RsfS, a ribosomal silencing factor from Bacillota, presents a binder with a mixed chemical problem. Aromatic and aliphatic side chains on its strands, loops and helices lie close to acidic and basic groups, so a partner must cover nonpolar surface while accommodating the charges beside it. Here the partner is a nanobody, numbered sequentially along its chain and not by an antibody scheme. All structures and binding effects described are computed, and none has been measured.

The target sequence is: MEKILDLILEAVDNKHGKDTVHIALTDAFTDHFIITTGNSPAQTQAIADEVERVMGKENIYVEQREGYREGSWILLDFGNIILHVFLPEQRQYYSLEKLWQ

The starting nanobody is: QVQLAESGGGLVQAGGSLRLSCAASGRTSSIVGLGWFRQAPGKERDFVAGINLLEAASYYADSVKGRFTITRDNYKNTLYLQMDSLKPEDTAVYYCKGVYGPPREGEEPEVWGQGTLVTVSS

Structure prediction before any mutation:
């Protein structure tokens, strides 16, 4: 698991993801969220593509992909690991505005 | 789409405890926030406690700090609200709220459960 997470974080970094956060949720099975930011739809798509490429080398394939075509918020579901790739305004909206009121 | 189901409400004496559950189903991988709101008779729905998964942070209304605790079971896609030291003022219908996405066309980016009644007798 630690090696797989490191590979994802490196892939994000290689495509210049910003403000990258990893969240481990501990219980009987550990789920991981990785959240990062790209500055354009092309960059968010490039980040997602690189993560899928790296995970594919480990025989880990996305189970569900959402938002790729628009590129404003891309979700890659690998089962235990969920990747979120946001444009900055979308990340701010869902982090600061939507939850509390 | 995401669905939420609350459970665990009931009648309890002041000073007692209850644990509410909010089970999530559907596109649960898309959830980025989960929280509890409550509505007392004749009042507006008020925020109680919630977790922002994008910031790894939990938030509590001042009226419940130190008495209520949010926990999660990601294996079961369930959010819990542990309510200790209950007061008659905590009497309300408690609702679970989820925020999710990326939204598909025509989809609301939030979802509410049906509610579970908590009654605290004096």
């Amino acid at each position: 698991m630690e090696k797989i997470l490191d590979l994802i974080l490196e892939a994000v970094d290689n495509k210049h993801g910003k403000d990258t956060v990893h969240i481990a949720l501990t219980d009987a099975f550990t789920d991981h969220f990785i959240i990062t930011t790209g500055n354009s739809p092309a960059q968010t798509q490039a980040i997602a593509d690189e993560v899928e490429r790296v995970m594919g080398k480990e025989n880990i394939y996305v189970e569900q992909r959402e938002g790729y075509r628009e590129g404003s918020w891309i979700l890659l579901d690998f089962g235990n690991i969920i990747l979120h790739v946001f444009l900055p305004e979308q990340r701010q909206y869902y982090s600061l505005e939507k939850l509390w009121q | 789409q995401v669905q939420l189901a609350e459970s665990g409400g009931g009648l309890v004496q002041a000073g007692g405890s209850l644990r509410l559950s909010c089970a999530a189903s559907g596109r649960t991988s898309s959830i980025v926030g989960l929280g509890w709101f409550r509505q007392a008779p004749g009042k507006e729905r008020d925020f109680v406690a919630g977790i922002n998964l994008l910031e790894a942070a939990s938030y509590y209304a001042d009226s419940v700090k130190g008495r209520f605790t949010i926990t999660r079971d990601n294996y079961k896609n369930t959010l819990y609200l542990q309510m200790d030291s209950l007061k008659p003022e905590d009497t309300a219908v408690y609702y679970c709220k989820g925020v999710y996405g990326p939204p598909r066309e025509g989809e609301e980016p939030e979802v509410w459960g049906q509610g579970t009644l908590v009654t605290v007798s004096s």

Each mutant is made from, and compared with, the best design so far, called the reference. Mutations are always in the nanobody.

S29G removes a CDR1 hydroxyl that hydrogen-bonds to the target's Asp77. Predicted affinity is essentially unchanged, and the reference stays. The glycine only grazes Asp77 and Ile82 of the target, while the nanobody's Arg27 gains a salt bridge to target Glu66. Either the hydrogen bond is worth little or the new ion pair makes up for it.

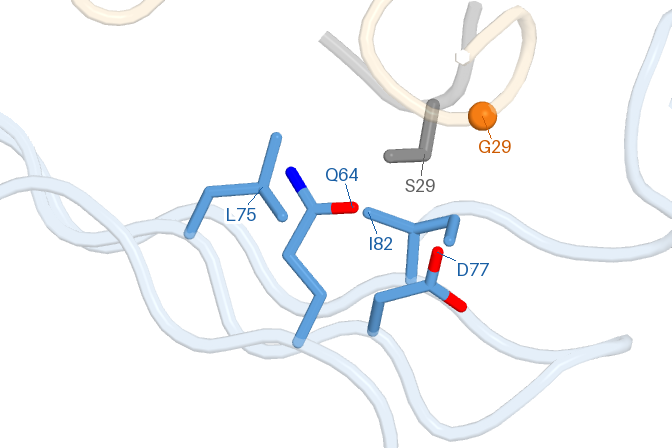
The S29G site near target Gln64, Leu75, Asp77 and Ile82, with the old side chain gray, the new one orange and target residues blue, as in all close-ups. Only one of the repeated predictions is pictured each time, with dashes for its possible hydrogen bonds; the text counts only contacts that most of the models share.

P102I+E110M alters two CDR3 residues. Pro102 rests against the target's Glu66, Gly67, Trp73 and Leu75, whereas Glu110 has no steady partner. The mutant is a far poorer predicted binder, and no reliable bound arrangement emerges. Losing the well-seated proline ring is the likelier cause, although the two mutations are not separated.

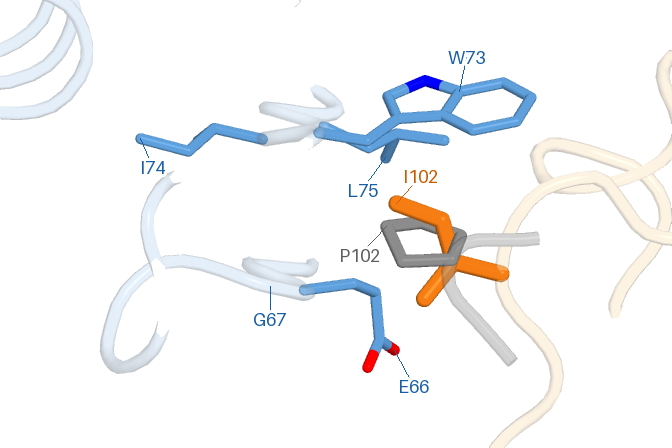
P102I beside target Glu66, Gly67, Trp73, Ile74 and Leu75.

S29G+R104E+E105R again removes the hydrogen bond to target Asp77 and also swaps two CDR3 charges. Arg104 forms a salt bridge with target Glu66, and Glu105 makes no lasting contact. The modelled interaction stays about as strong, so the reference is kept. Gly29 brushes the target's Leu75, Asp77 and Ile82, Arg105 finds no partner, and Glu104 sits near the like charge of Glu66. Tolerance of this reversal suggests that the original ion pair contributes little, as is common where water screens the charges.

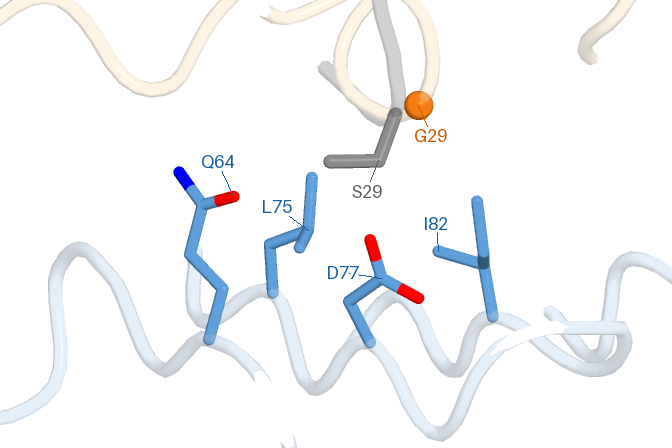
S29G with target Gln64, Leu75, Asp77 and Ile82.

In S30G+E105P, the CDR1 serine being replaced lightly touches target Leu75, and the CDR3 glutamate has no steady contact. The pair is predicted to stabilize the complex and becomes the reference. Neither new residue adds a contact, but the nanobody's Ser29 gains a hydrogen bond to target Gln64, while its Pro103 leaves target Trp73. Glycine permits more backbone conformations and proline fewer, so the benefit may lie in loop shape, with neither mutation assignable as the cause.

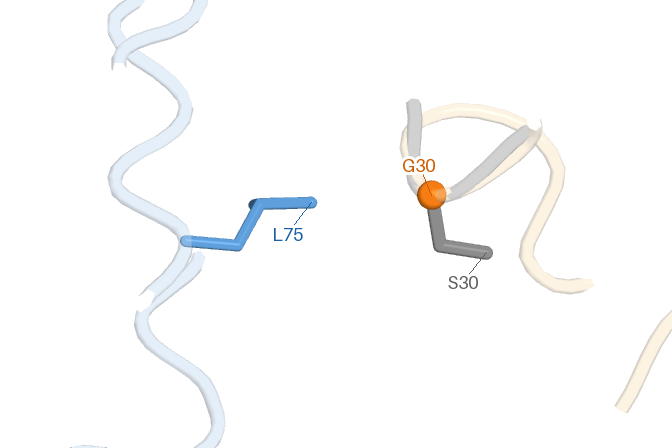
S30G next to target Leu75.

L54F enlarges a CDR2 leucine that nestles among the target's Ile35, Phe86 and Tyr94. Predicted affinity is lower, and the leucine is retained. The phenyl ring reaches target Phe33, Ile35, His84, Phe86 and Ser95, but no longer Tyr94. The nanobody's Pro109 gains target Lys98, while its Ala56 and Val99 lose target Ile23 and Tyr94, respectively. A larger, flatter group probably displaces its neighbors, so a wider reach need not mean a better fit.

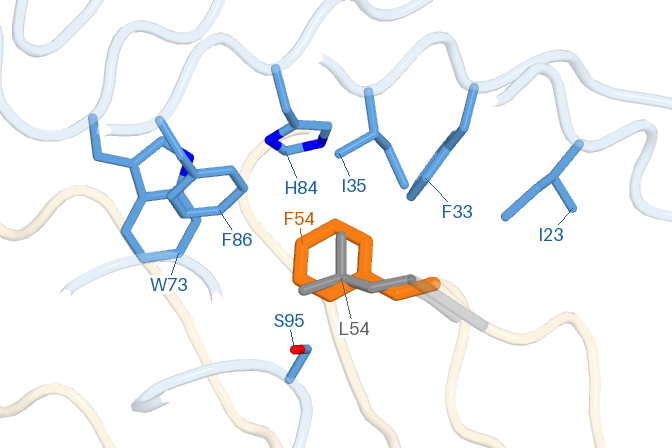
L54F among target Ile23, Phe33, Ile35, Trp73, His84, Phe86 and Ser95.

G101L adds a side chain in CDR3 where glycine just skims the target's Trp73 and Leu75. This is predicted to destabilize the complex severely, leaving no dependable binding geometry. There may be no room for a side chain, or the loop may need a backbone conformation that favors glycine.

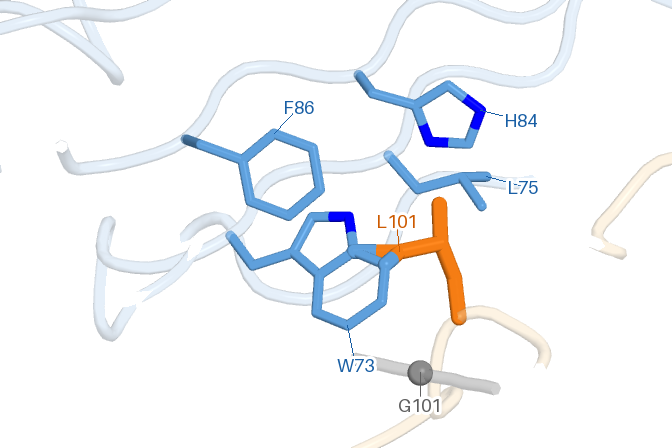
G101L near target Trp73, Leu75, His84 and Phe86.

L54N puts an amide of similar size in place of the leucine that contacts target Ile35, Phe86 and Tyr94. The modelled interaction gets much weaker. Asparagine makes only glancing contact with the target's Ile23, Ile35, Phe86, Arg91 and Ser95, and the nanobody's Ser29 and Phe37 lose target Gln64 and Gln101, respectively. An amide is costly to strip of water and gains no hydrogen bond here. Together with the phenylalanine result, this suggests a pocket that selects for both nonpolar character and shape.

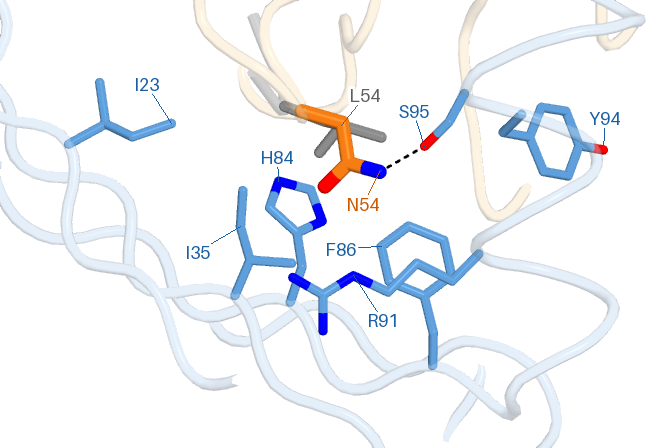
L54N with target Ile23, Ile35, His84, Phe86, Arg91, Tyr94 and Ser95.

P102K exchanges the proline lying against target Glu66, Gly67, Trp73 and Leu75 for a flexible cation. Predicted affinity falls sharply, and the nanobody cannot be placed with confidence. This single mutation shows that replacing the proline can be enough to upset the model. A nearby glutamate apparently cannot compensate for the lost ring, which both covers the indole and restrains the loop.

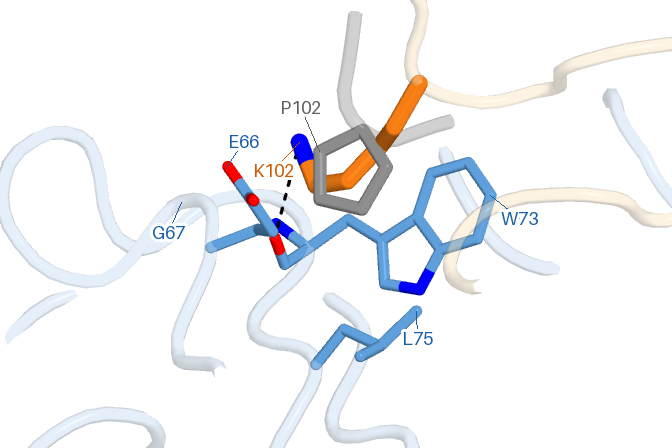
P102K beside target Glu66, Gly67, Trp73 and Leu75.

S29T adds a methyl group to the serine that now hydrogen-bonds to target Gln64 and Asp77. The mutant is neither a better nor a poorer predicted binder and is not carried forward. Threonine keeps the bond to Asp77, drops that to Gln64 and leans against target Leu75 and Ile82, while the nanobody's Glu110 loses close packing with target Lys98. Position 29 appears indifferent among the small residues tried.

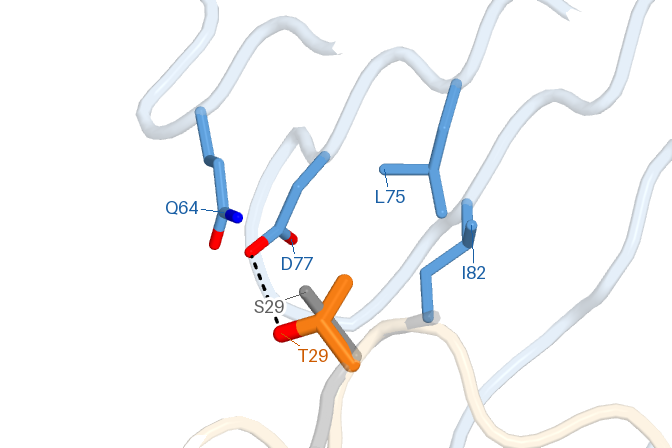
S29T with target Gln64, Leu75, Asp77 and Ile82.

R27K+G101A+P102N changes an arginine at the fringe of target Gln64 and Glu66, the glycine skimming target Trp73 and Leu75, and the proline seated beside it. The combination is predicted to destabilize the complex greatly, and it yields no trustworthy bound structure. This fits the sensitivity already seen at positions 101 and 102, but does not show whether alanine alone would be tolerated.

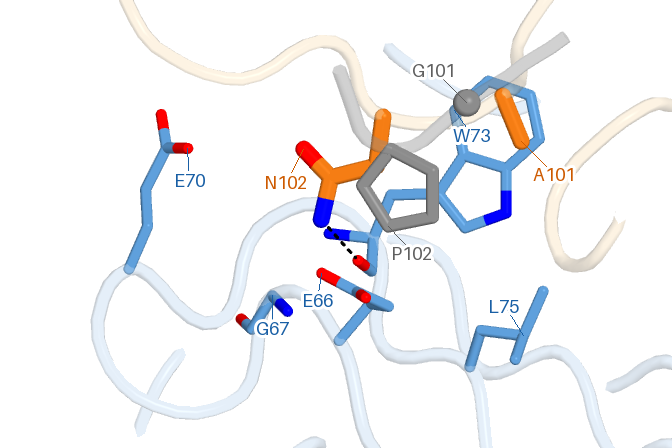
P102N and G101A near target Glu66, Gly67, Glu70, Trp73 and Leu75.

V32Q+P103M replaces a CDR1 valine that lies against target Trp73 and a CDR3 proline that currently has no steady contact. The result is a much poorer predicted binder. Gln32 still meets Trp73 and hydrogen-bonds to target His84, and Met103 grazes target Tyr94. The nanobody's Arg27 and Asn74 also gain contacts, but its Pro102 loses target Gly67 and its Glu110 loses the salt bridge to target Lys98. Placing an amide on nonpolar surface, loosening CDR3, or both may outweigh the gains.

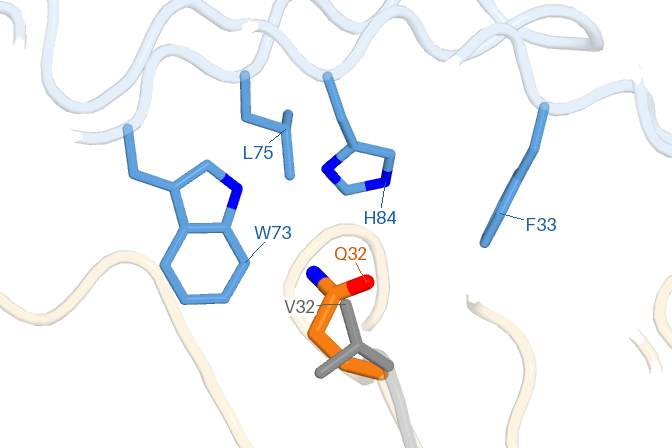
V32Q with target Phe33, Trp73, Leu75 and His84.

G35F+L54H combines a large ring at a glycine that has no steady contact with an imidazole in place of the leucine against target Ile35, Phe86 and Tyr94. Predicted affinity is far lower. The nanobody's Phe35 reaches target Leu99 and Trp100, and His54 keeps Ile35 and Phe86 but not Tyr94. Hydrogen bonds disappear from the nanobody's Ser29 to target Asp77, and from its Asn52 and Lys97 to the target backbone at Ser95 and Lys98. The added bulk may wedge the surfaces apart, and histidine probably suits the pocket poorly.

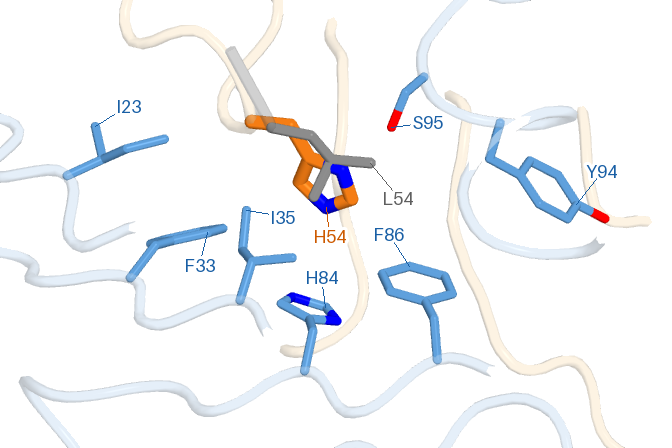
L54H among target Ile23, Phe33, Ile35, His84, Phe86, Tyr94 and Ser95.

L34D+L54F+P102E affects a leucine in slight contact with target Leu99, the leucine in the Ile35 and Phe86 pocket of the target, and the proline against target Trp73 and Glu66. The modelled interaction becomes far weaker, with no convincing docked arrangement. Two of these positions have already proved sensitive, and an acid at 102 would also face Glu66, so the role of the aspartate cannot be judged.

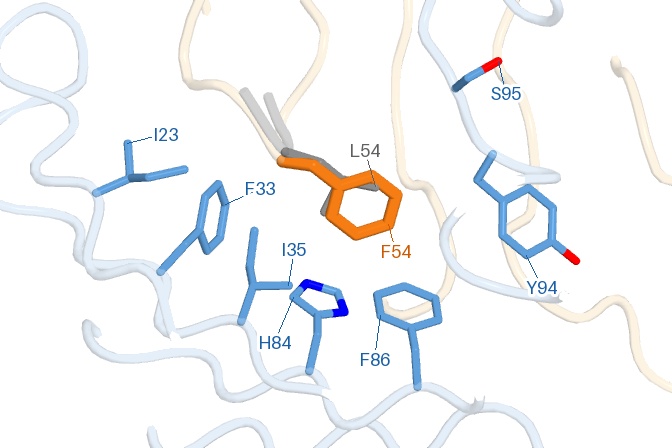
L54F with target Ile23, Phe33, Ile35, His84, Phe86, Tyr94 and Ser95.

G33I+L53F+E110D involves all three binding loops. Gly33 lightly touches target Leu99, Leu53 rests on target Phe33, and Glu110 lies along target Lys98 in a salt bridge. This mutant is a better predicted binder and takes over as the reference. Ile33 covers target Lys98 and Leu99, Phe53 meets both Phe29 and Phe33 of the target, and the shorter Asp110 preserves the salt bridge. The nanobody's Asn52 adds a hydrogen bond to the backbone of target Tyr94, and its Phe47 gains target Leu99 as its Val99 loses it. Burying more nonpolar surface while keeping the polar links is a plausible explanation, though the credit belongs to the set.

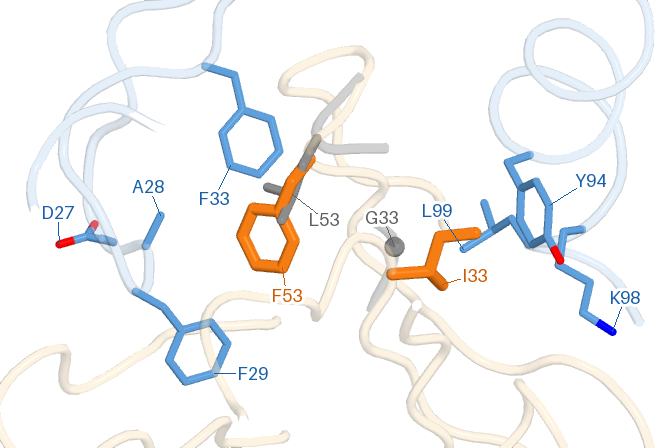
L53F and G33I with target Asp27, Ala28, Phe29, Phe33, Tyr94, Lys98 and Leu99.

N52F+Y59M+V99S changes residues facing the target's helical end. Asn52 hydrogen-bonds to the backbone of target Tyr94 and Ser95, Tyr59 covers target Leu99 and Trp100, and Val99 contacts target Tyr94 and Lys98. Predicted affinity drops steeply. Phe52 and Met59 both settle against target Leu96 and Leu99, and Ser99 retains only Tyr94. The nanobody's Phe37 loses target Trp100 and Gln101, and its Ile33 loses target Leu99. The new nonpolar contacts seem unable to replace the backbone hydrogen bonds and the aromatic cover of Trp100.

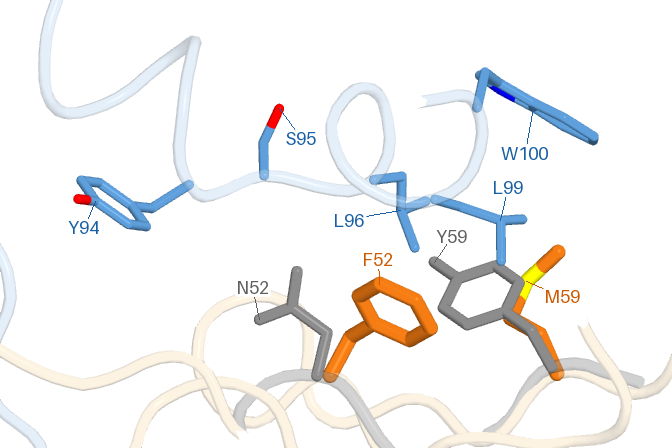
N52F and Y59M near target Tyr94, Ser95, Leu96, Leu99 and Trp100.

I33L+D110L moves the branch point of the isoleucine lying on target Lys98 and Leu99, and removes the carboxylate paired with Lys98. The change is predicted to destabilize the complex and is not kept. Leu33 contacts target Leu99 and Trp100 instead, while Leu110 has no steady partner. The nanobody's Lys97 gains a hydrogen bond to the backbone of target Leu99, but its Asn52, Phe47 and Leu54 lose target Ser95, Leu99 and Tyr94, respectively. Both mutations withdraw from Lys98, which may shift the fit along the helix.

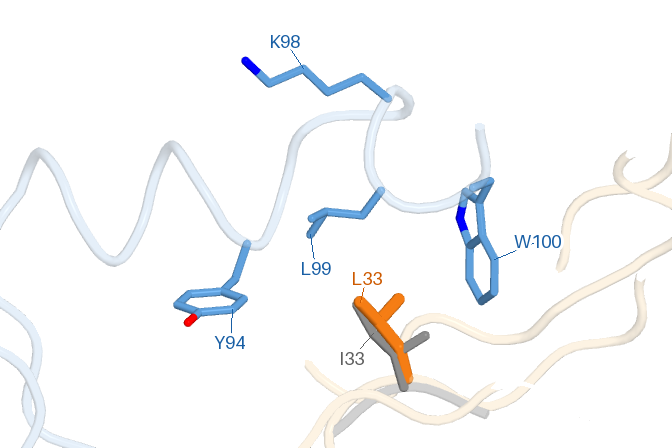
I33L with target Tyr94, Lys98, Leu99 and Trp100.

Y100G removes a CDR3 aromatic side chain that makes no steady contact with the target. The modelled interaction gets stronger, and the mutant becomes the reference. Glycine makes no contact either, but the nanobody's Val32 now reaches target Phe33 and its Val99 reaches target Trp73. The effect is presumably indirect, with a less crowded or more pliable loop letting neighboring residues settle.

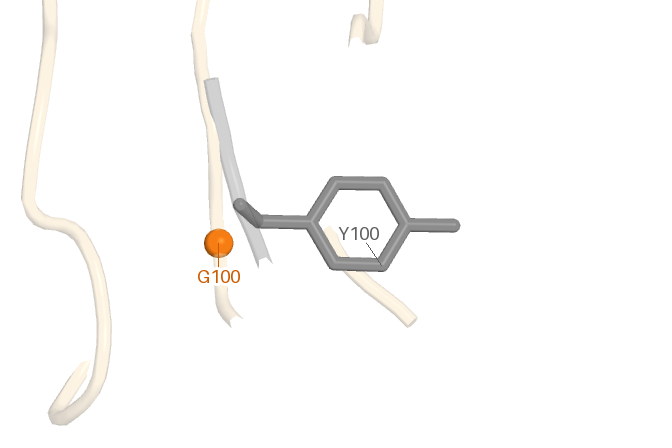
The Y100G site, with no target residue close enough to be drawn.

The best design overall carries S30G+G33I+L53F+Y100G+E105P+E110D. Its predicted affinity is far higher than that of the starting nanobody, and its interface is modelled with confidence.

Its sequence is: QVQLAESGGGLVQAGGSLRLSCAASGRTSGIVILGWFRQAPGKERDFVAGINFLEAASYYADSVKGRFTITRDNYKNTLYLQMDSLKPEDTAVYYCKGVGGPPRPGEEPDVWGQGTLVTVSS

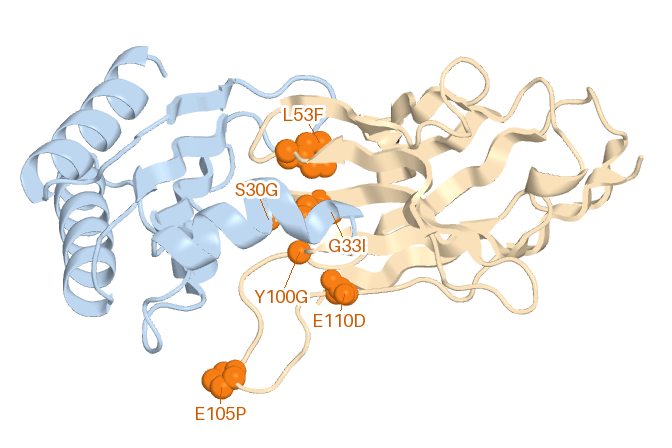
The whole final complex, with the target pale blue, the nanobody pale orange and the side chains that differ from the start as orange spheres.

The predictions favor a binder that fits this target's nonpolar patches closely. The pocket around target Ile35, Phe86 and Tyr94 prefers leucine at nanobody position 54 to the aromatic and polar residues tried. The surface around target Trp73 and Leu75 favors the nanobody's Gly101 and Pro102, with small nonpolar residues at 32 and 99 nearby. Support for other positions comes from combined mutations. It favors phenylalanine at 53 against target Phe29 and Phe33, isoleucine at 33 against target Lys98 and Leu99, and the nanobody's Phe37, Phe47 and Tyr59 around target Trp100.

The favored polar links are from the nanobody's Asn52 and Lys97 to the target's helical backbone, and from an acid at 110 to target Lys98. Nanobody positions 29 and 104 appear more forgiving, and residues with little direct contact, such as glycine at 100, can help, probably through loop shape. The predictions argue against bulk at 101, replacing the proline at 102, polar groups in the leucine pocket, and extra hydrophobic contact bought at the cost of backbone hydrogen bonds.